Scientist: The target is endoribonuclease YbeY from Streptococcus mutans serotype c: MYIEMIDETNQVSEEIKNQTLDILEFAAQKTGKEDKEMAVTFVTNERSHELNLKYRDTNRPTDVISLEYKPESSLSFDEEDLADDPDLAEVLTEFDAYIGELFISVDKAREQAQEYGHSFEREMGFLAVHGFLHINGYDHYTPQEEKEMFSLQEEILDAYGLKR

The starting design is a 94-residue minibinder: NVRELMRKARILARLSDFIVIKTKKEPVPNEELIKIIKELKETKVLLAAGMQFLADLIKKHPDKRWQIEHLYNEMEDLSGLFDYQIEEIKKGIQ

Computed backbone of the complex, before any changes:
Amino acid sequence: MYIEMIDETNQVSEEIKNQTLDILEFAAQKTGKEDKEMAVTFVTNERSHELNLKYRDTNRPTDVISLEYKPESSLSFDEEDLADDPDLAEVLTEFDAYIGELFISVDKAREQAQEYGHSFEREMGFLAVHGFLHINGYDHYTPQEEKEMFSLQEEILDAYGLKR
Amino acid sequence: NVRELMRKARILARLSDFIVIKTKKEPVPNEELIKIIKELKETKVLLAAGMQFLADLIKKHPDKRWQIEHLYNEMEDLSGLFDYQIEEIKKGIQ
């Protein structure tokens, strides 16, 4: 998986950046997204507030913002298309590859780690996985969807070793 | 190629957003601001060429128009965002 990462805060250690890359690569493996691309930006609460207002019309900071690039079900193509026209193949491959981006508030992660009584590392890993599942079409609009999403989140975190 | 252009344009958009915010809070060296404006302008030229390439590709492959147009629309949106970012960053130049 290709992941672009920007730290606007200068507060995220190299260890946390590597953890975020590793857990997202593992989540991609568990969900069949190994060949996809995304971006992650670490932000302050002030920046999270601005983005949440801009993209969600919500006048407060939040812990993670997920921007999905495209609906999965309407956007596939056959590999045979790739052989007929190299220009079309390049464009369809790019169209298929990019899944979206995350904005993770470092300040909210610290606040929530203290509130929930677990490590900053655990909270950062949780927010990354949570946001990843959202950009891949997992939601929690119904109790069943919520259970399935959180069950998958716990599976990924447990397998990577970031249990509560 | 298209993939390299999109990777460059997407990350430049996020770096430039950060610079826009930074200039509103504290002085940023003029050299840094001028460098980012130059990169935004140069990448806009590449996006315009990419959009023309995609428009021509739609004519050859109308059955894939939706997929090609999705990328075309992103290029157009990024170009508009770069116009906004250039004007905001210019306000930070001494």

Where do they meet?

Colleague: The binder's first helix lays arginines against target Glu37, Glu94 and Glu101. Its second and third helices and their connecting loop cover target Leu88, Val91, Leu92 and Phe95, a hydrophobic patch bordered by acids. All structures and binding effects here come from computation, not measurement.

Scientist: What happens with p.Arg14Glu, p.Gln67Glu and p.His70Lys in the binder?

Colleague: Computed binding goes down sharply, so the start remains the working design. Binder Arg14 originally pairs with target Glu101, while Gln67 and His70 touch target Phe95. The mutant cannot be placed reliably, so repulsion from target Glu101 is only a plausible explanation.

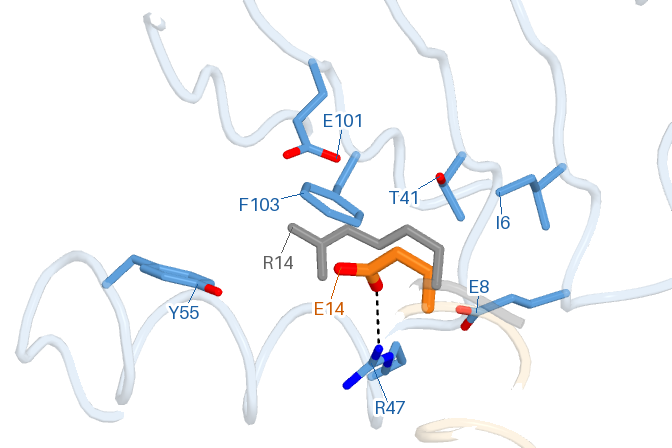
The p.Arg14Glu site near target Ile6, Glu101 and Phe103, with the old side chain gray, the new orange and target residues blue. Each close-up shows one of several predicted models, with close polar atoms joined by dashes; the discussion ignores those that don't recur across predictions.

Scientist: And p.Ile11Lys with p.Lys64Tyr?

Colleague: Computed binding goes up, making this the working design. Binder Lys11 gives up target Ile6 but brings positive charge beside target Glu4. In the loop, Tyr64 trades a salt bridge for hydrogen bonds to target Asp81 and the Asp78 backbone, and adds target Phe77 to its hydrophobic neighbours. Either mutation could be responsible.

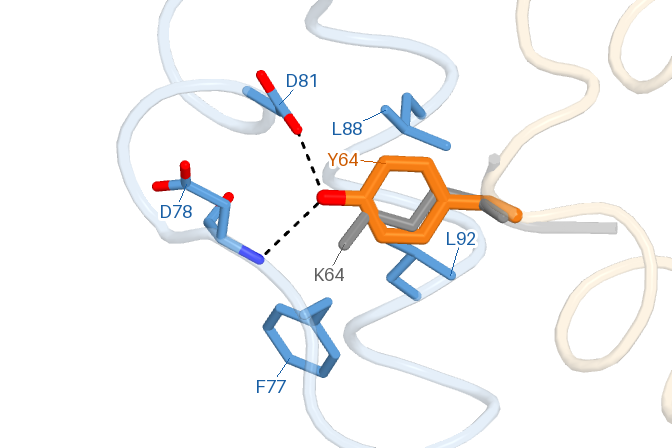
The p.Lys64Tyr site among target Phe77, Asp78, Asp81, Leu88 and Leu92.

Scientist: What about p.Val2Asn and p.Trp66Ile?

Colleague: They send computed binding far down. Binder Asn2 hydrogen-bonds to target Glu90 but lacks valine's packing against target Glu90 and Glu94. In the third helix, Ile66 touches target Leu75, whereas tryptophan reaches target Pro71 and Phe95. Lost packing at either position may explain it.

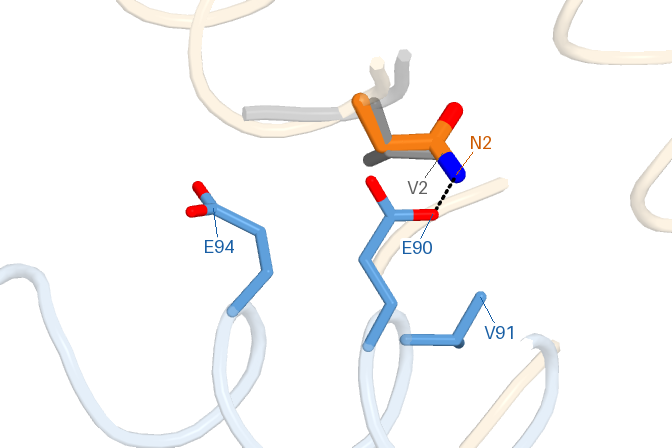
The p.Val2Asn site beside target Glu90, Val91 and Glu94.

Scientist: How do p.Arg3Asn and p.His70Met fare?

Colleague: Computed binding holds about level, and neither is kept. Binder Asn3 replaces salt bridges to target Glu37 and Glu94 with hydrogen bonds. Met70 lets go of target Tyr69 but stays against target Phe95. The remaining contacts may suffice.

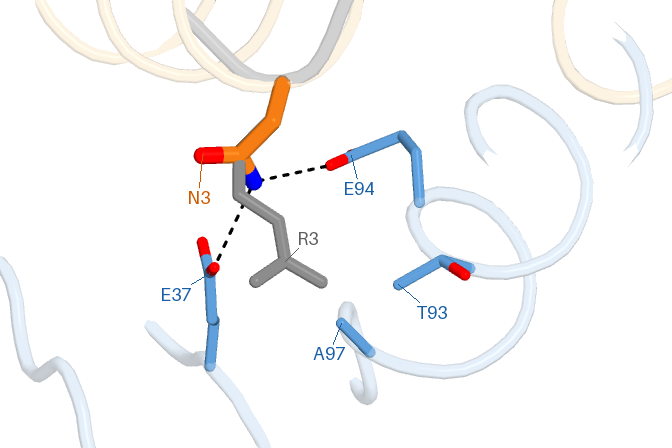
The p.Arg3Asn site near target Glu37 and Glu94.

Scientist: Suppose we combine p.Val2Ile, p.Ile21Phe and p.Asp63Lys.

Colleague: Computed binding goes up slightly, and all three join the working design. Binder Ile2 keeps valine's contacts. Phe21, late in the first helix, spreads beyond target Arg47 onto Glu46 and Glu50. Loop position 63, previously without a steady partner, now forms salt bridges with target Asp78 and Asp81. Broader packing and matching charge could both contribute.

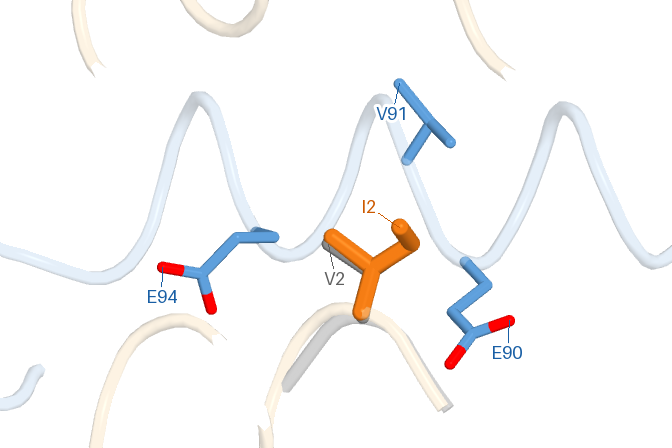
The p.Val2Ile site beside target Glu90, Val91 and Glu94.

Scientist: What does p.Phe18Glu do alone?

Colleague: It takes computed binding down. The binder's phenylalanine rests against target Glu8, and glutamate puts a like charge there, which probably repels it. Phe18 stays.

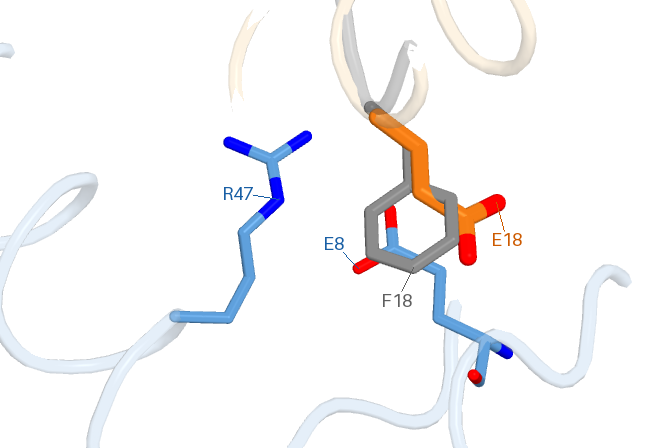
The p.Phe18Glu site with target Glu8 and Arg47.

Scientist: And p.Phe53His, in the second helix?

Colleague: Computed binding edges up, so the working design takes His53. Both rings lie against target Asp87. A more polar ring may suit that acid, although contacts also shift elsewhere and the cause is unclear.

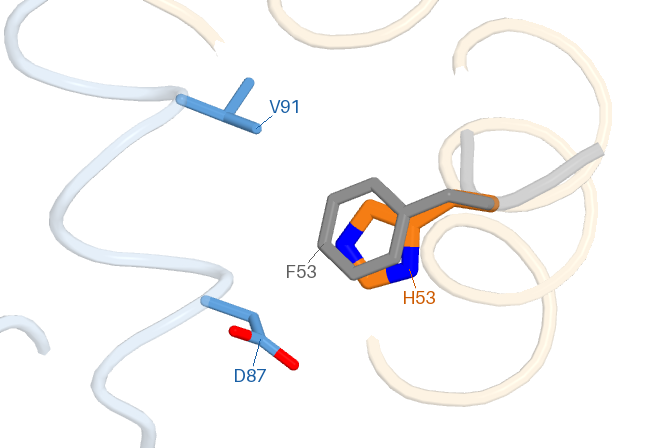
The p.Phe53His site beside target Asp87 and Val91.

Scientist: What follows from p.Asn1Gly with p.Arg7His?

Colleague: Computed binding goes down. Binder position 1 only grazes target Glu90 either way. His7 still touches target Tyr2, but offers target Glu37 a hydrogen bond in place of arginine's salt bridge. Losing that charge is the likelier cause, though it isn't isolated.

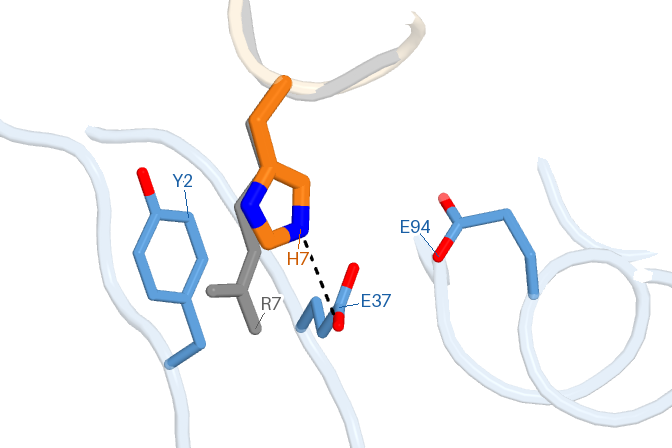
The p.Arg7His site near target Tyr2 and Glu37.

Scientist: Consider p.Arg14Met, p.Gln67Phe and p.Leu71Glu.

Colleague: For this design, computed binding goes down. Binder Met14 loses the salt bridge to target Glu101, and Phe67 loses a hydrogen bond to the target's Ser76 backbone. Glu71 abandons leucine's packing with target Val91 and Phe95 and sits near the like charge of target Glu94. Any of these could hurt.

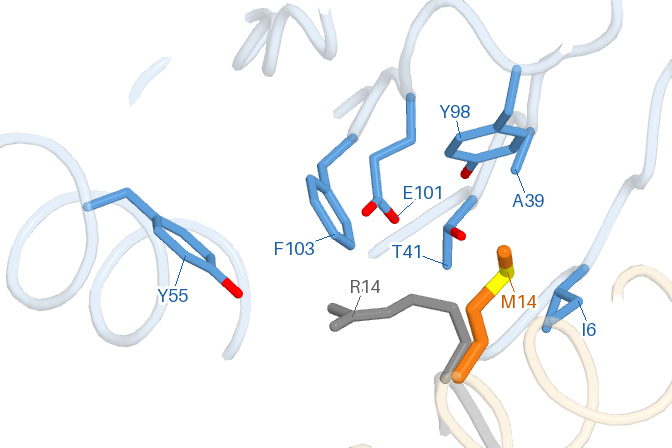
The p.Arg14Met site near target Ile6, Ala39 and Glu101.

Scientist: How about p.Asn1Ser, p.Leu15Ile and p.Leu46Glu?

Colleague: Computed binding hardly moves, and the working design stands. Binder Ser1 only brushes target Glu90, Ile15 has less contact with target Ile6 than leucine does, and position 46 has no consistent target partner before or after. These positions seem peripheral.

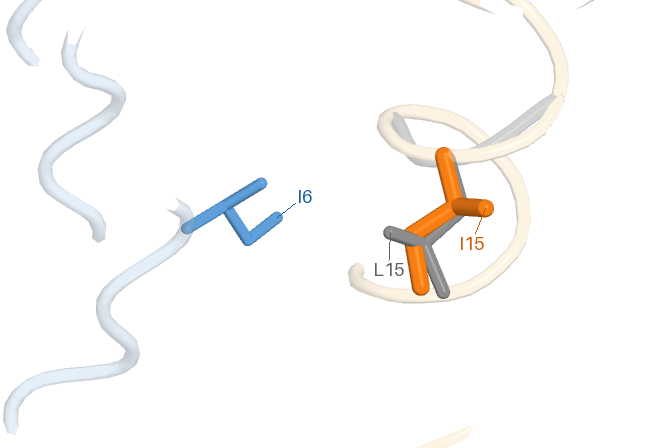
The p.Leu15Ile site beside target Ile6.

Scientist: What about p.Gln67Glu by itself?

Colleague: Computed binding is essentially unchanged, so binder Gln67 stays. Glutamate still lies against target Leu92 and Phe95, and hydrogen-bonds to target Ser73 instead of the Ser76 backbone. That suggests the earlier large drop owes more to p.Arg14Glu or p.His70Lys, though the surrounding sequence differs.

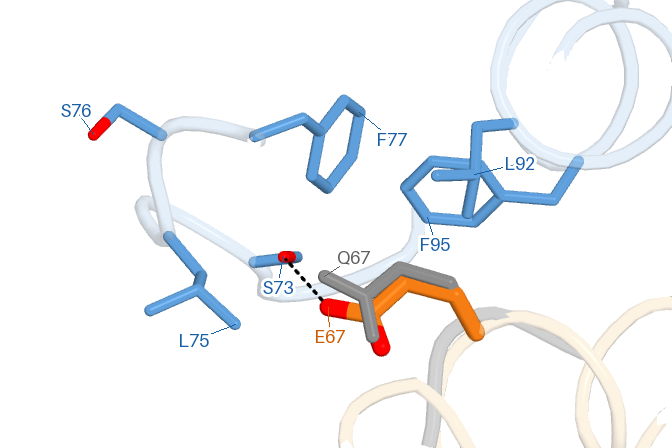
The p.Gln67Glu site among target Ser73, Ser76, Leu92 and Phe95.

Scientist: And p.Lys11Arg?

Colleague: It leaves computed binding about the same and isn't kept. Binder Arg11 preserves lysine's salt bridge to target Glu4 and adds contact with target Ile6. Either positive side chain appears to serve.

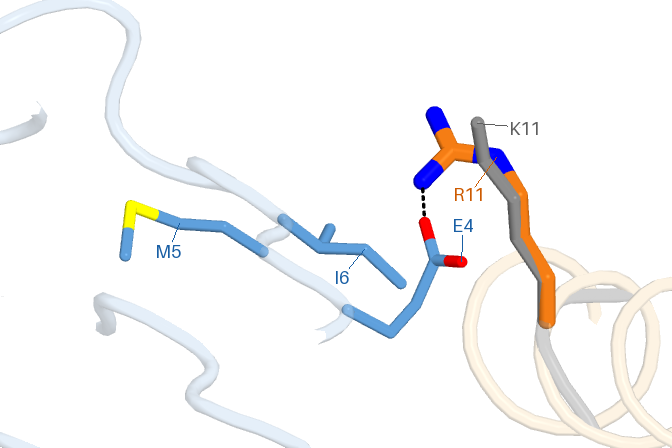
The p.Lys11Arg site beside target Glu4 and Ile6.

Scientist: What comes of p.Asn1Ser, p.Arg10Lys and p.Phe21Ile?

Colleague: Computed binding goes down steeply. Binder Arg10 pairs with target Glu94 and leans on target Tyr98, while lysine scarcely reaches either. Ile21 loses target Glu46, and Ser1 gains a hydrogen bond to target Glu90. Ser1 and Ile21 both appear earlier without such a penalty, so I suspect Lys10 most.

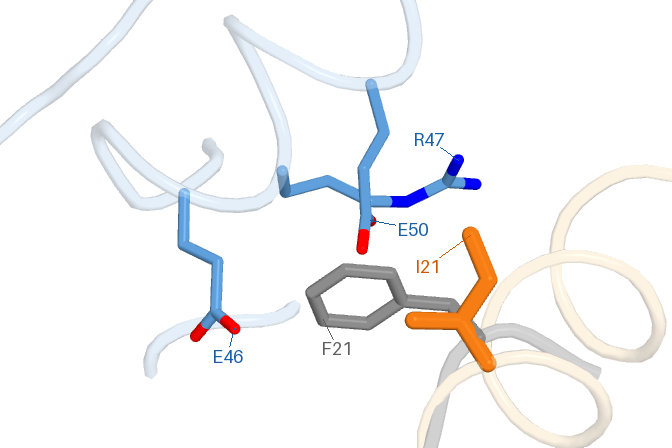
The p.Phe21Ile site near target Glu46, Arg47 and Glu50.

Scientist: Back in the loop, what does p.Tyr64Leu do?

Colleague: Computed binding stays roughly level, and binder Tyr64 remains. Leucine keeps the packing with target Phe77, Leu88 and Leu92, while tyrosine's hydrogen bonds and binder Lys63's salt bridges disappear. Hydrophobic contact may therefore be what this position mainly supplies.

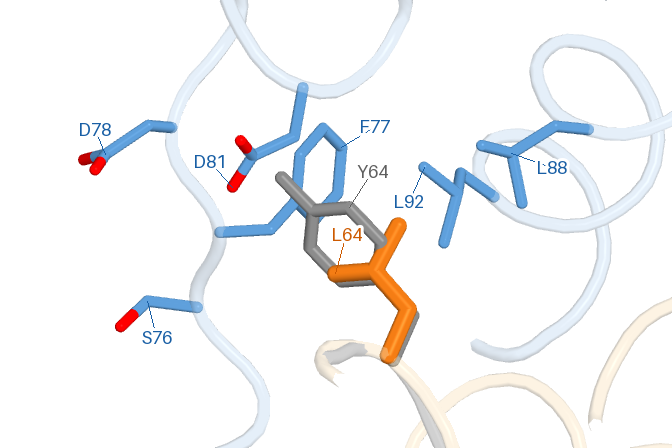
The p.Tyr64Leu site among target Phe77, Leu88 and Leu92.

Scientist: And p.Arg3Lys, p.Phe18Glu and p.Gln67Glu together?

Colleague: They bring computed binding down. Binder Lys3 keeps the salt bridge to target Glu94 and adds target Glu37, while Glu67 again hydrogen-bonds to target Ser73. Glu18 faces target Glu8 and is the probable cause, since it is unfavourable alone.

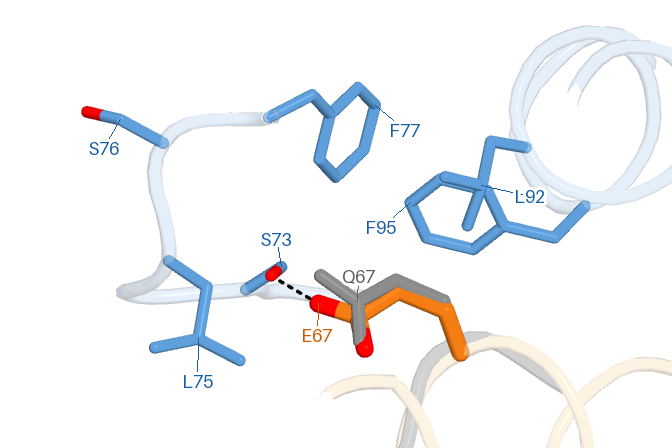
The p.Gln67Glu site near target Ser73, Phe77, Leu92 and Phe95.

Scientist: How does a design with p.Lys11His and p.Asp17Glu compare?

Colleague: Its computed binding goes down. Binder His11 turns the salt bridge with target Glu4 into a hydrogen bond, while Glu17 retains aspartate's pairing with target Arg47 and Lys54. Binder Arg14 also loses packing against target Glu101 and Phe103. The lost charge may matter, but so may the longer acid.

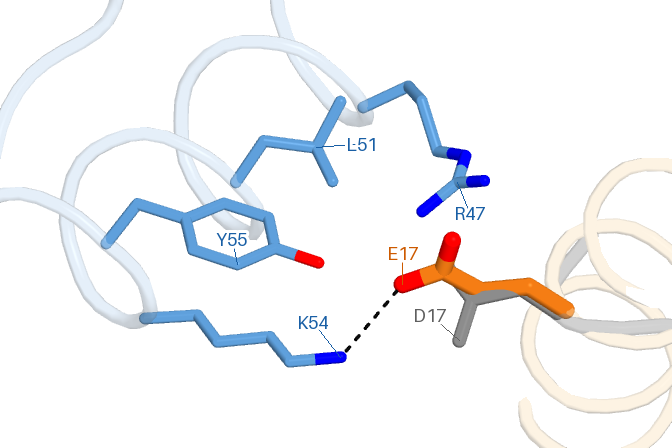
The p.Asp17Glu site beside target Arg47 and Lys54.

Scientist: What about p.Ile2Met, p.Arg7Phe and p.His70Tyr?

Colleague: Computed binding goes down a little. Binder Met2 extends onto target Val91 and Glu94, and Tyr70 adds target Tyr69 and Lys70. Phe7 keeps target Tyr2 but forfeits the salt bridge to target Glu37, which may outweigh the added packing.

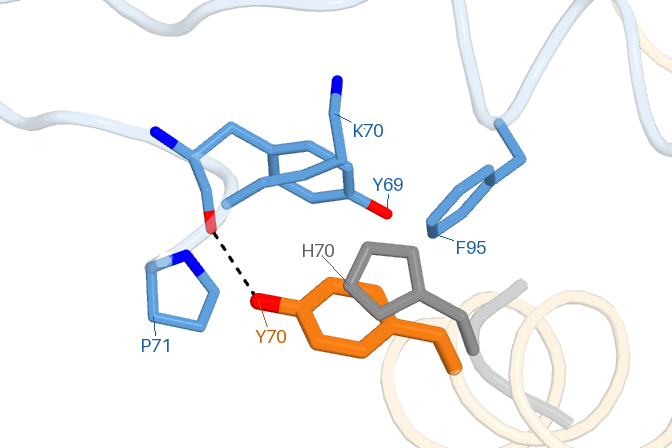
The p.His70Tyr site among target Tyr69, Lys70, Pro71 and Phe95.

Scientist: Which design ranks highest overall?

Colleague: The working design carrying p.Val2Ile, p.Ile11Lys, p.Ile21Phe, p.Phe53His, p.Asp63Lys and p.Lys64Tyr. Its computed binding is far above the start's, and its interface is confidently predicted.

Its sequence is: NIRELMRKARKLARLSDFIVFKTKKEPVPNEELIKIIKELKETKVLLAAGMQHLADLIKKHPKYRWQIEHLYNEMEDLSGLFDYQIEEIKKGIQ

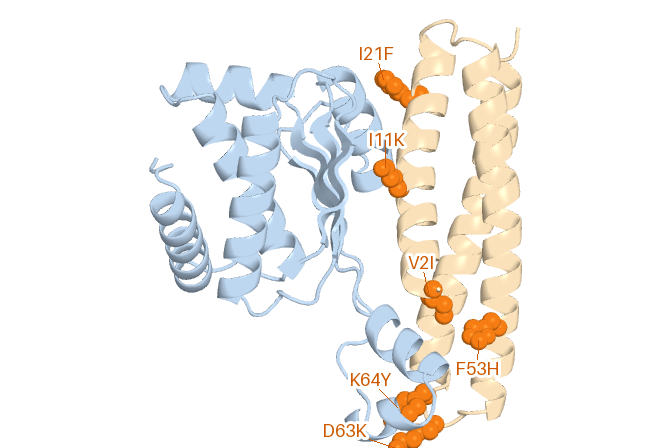
The whole final complex, with the target pale blue, the binder pale orange and side chains that differ from the start as orange spheres.

Scientist: So what does this target want from a binder?

Colleague: The predictions favor positive side chains along the first helix: Arg7 for target Glu37, Arg10 for target Glu94, lysine or arginine at 11 for target Glu4, and Arg14 for target Glu101. The charges reverse at binder Asp17, which meets target Arg47 and Lys54.

They also favor hydrophobic packing from binder Ile2, Phe21, Leu71 and tyrosine or leucine at 64, with a slight preference for histidine at 53. They disfavor an acid at binder position 18, beside target Glu8. Less certainly, because those mutations come in groups, they argue against acids at 14 and 71, shortening Arg7 or Arg10, a polar residue at 2, and shrinking Trp66.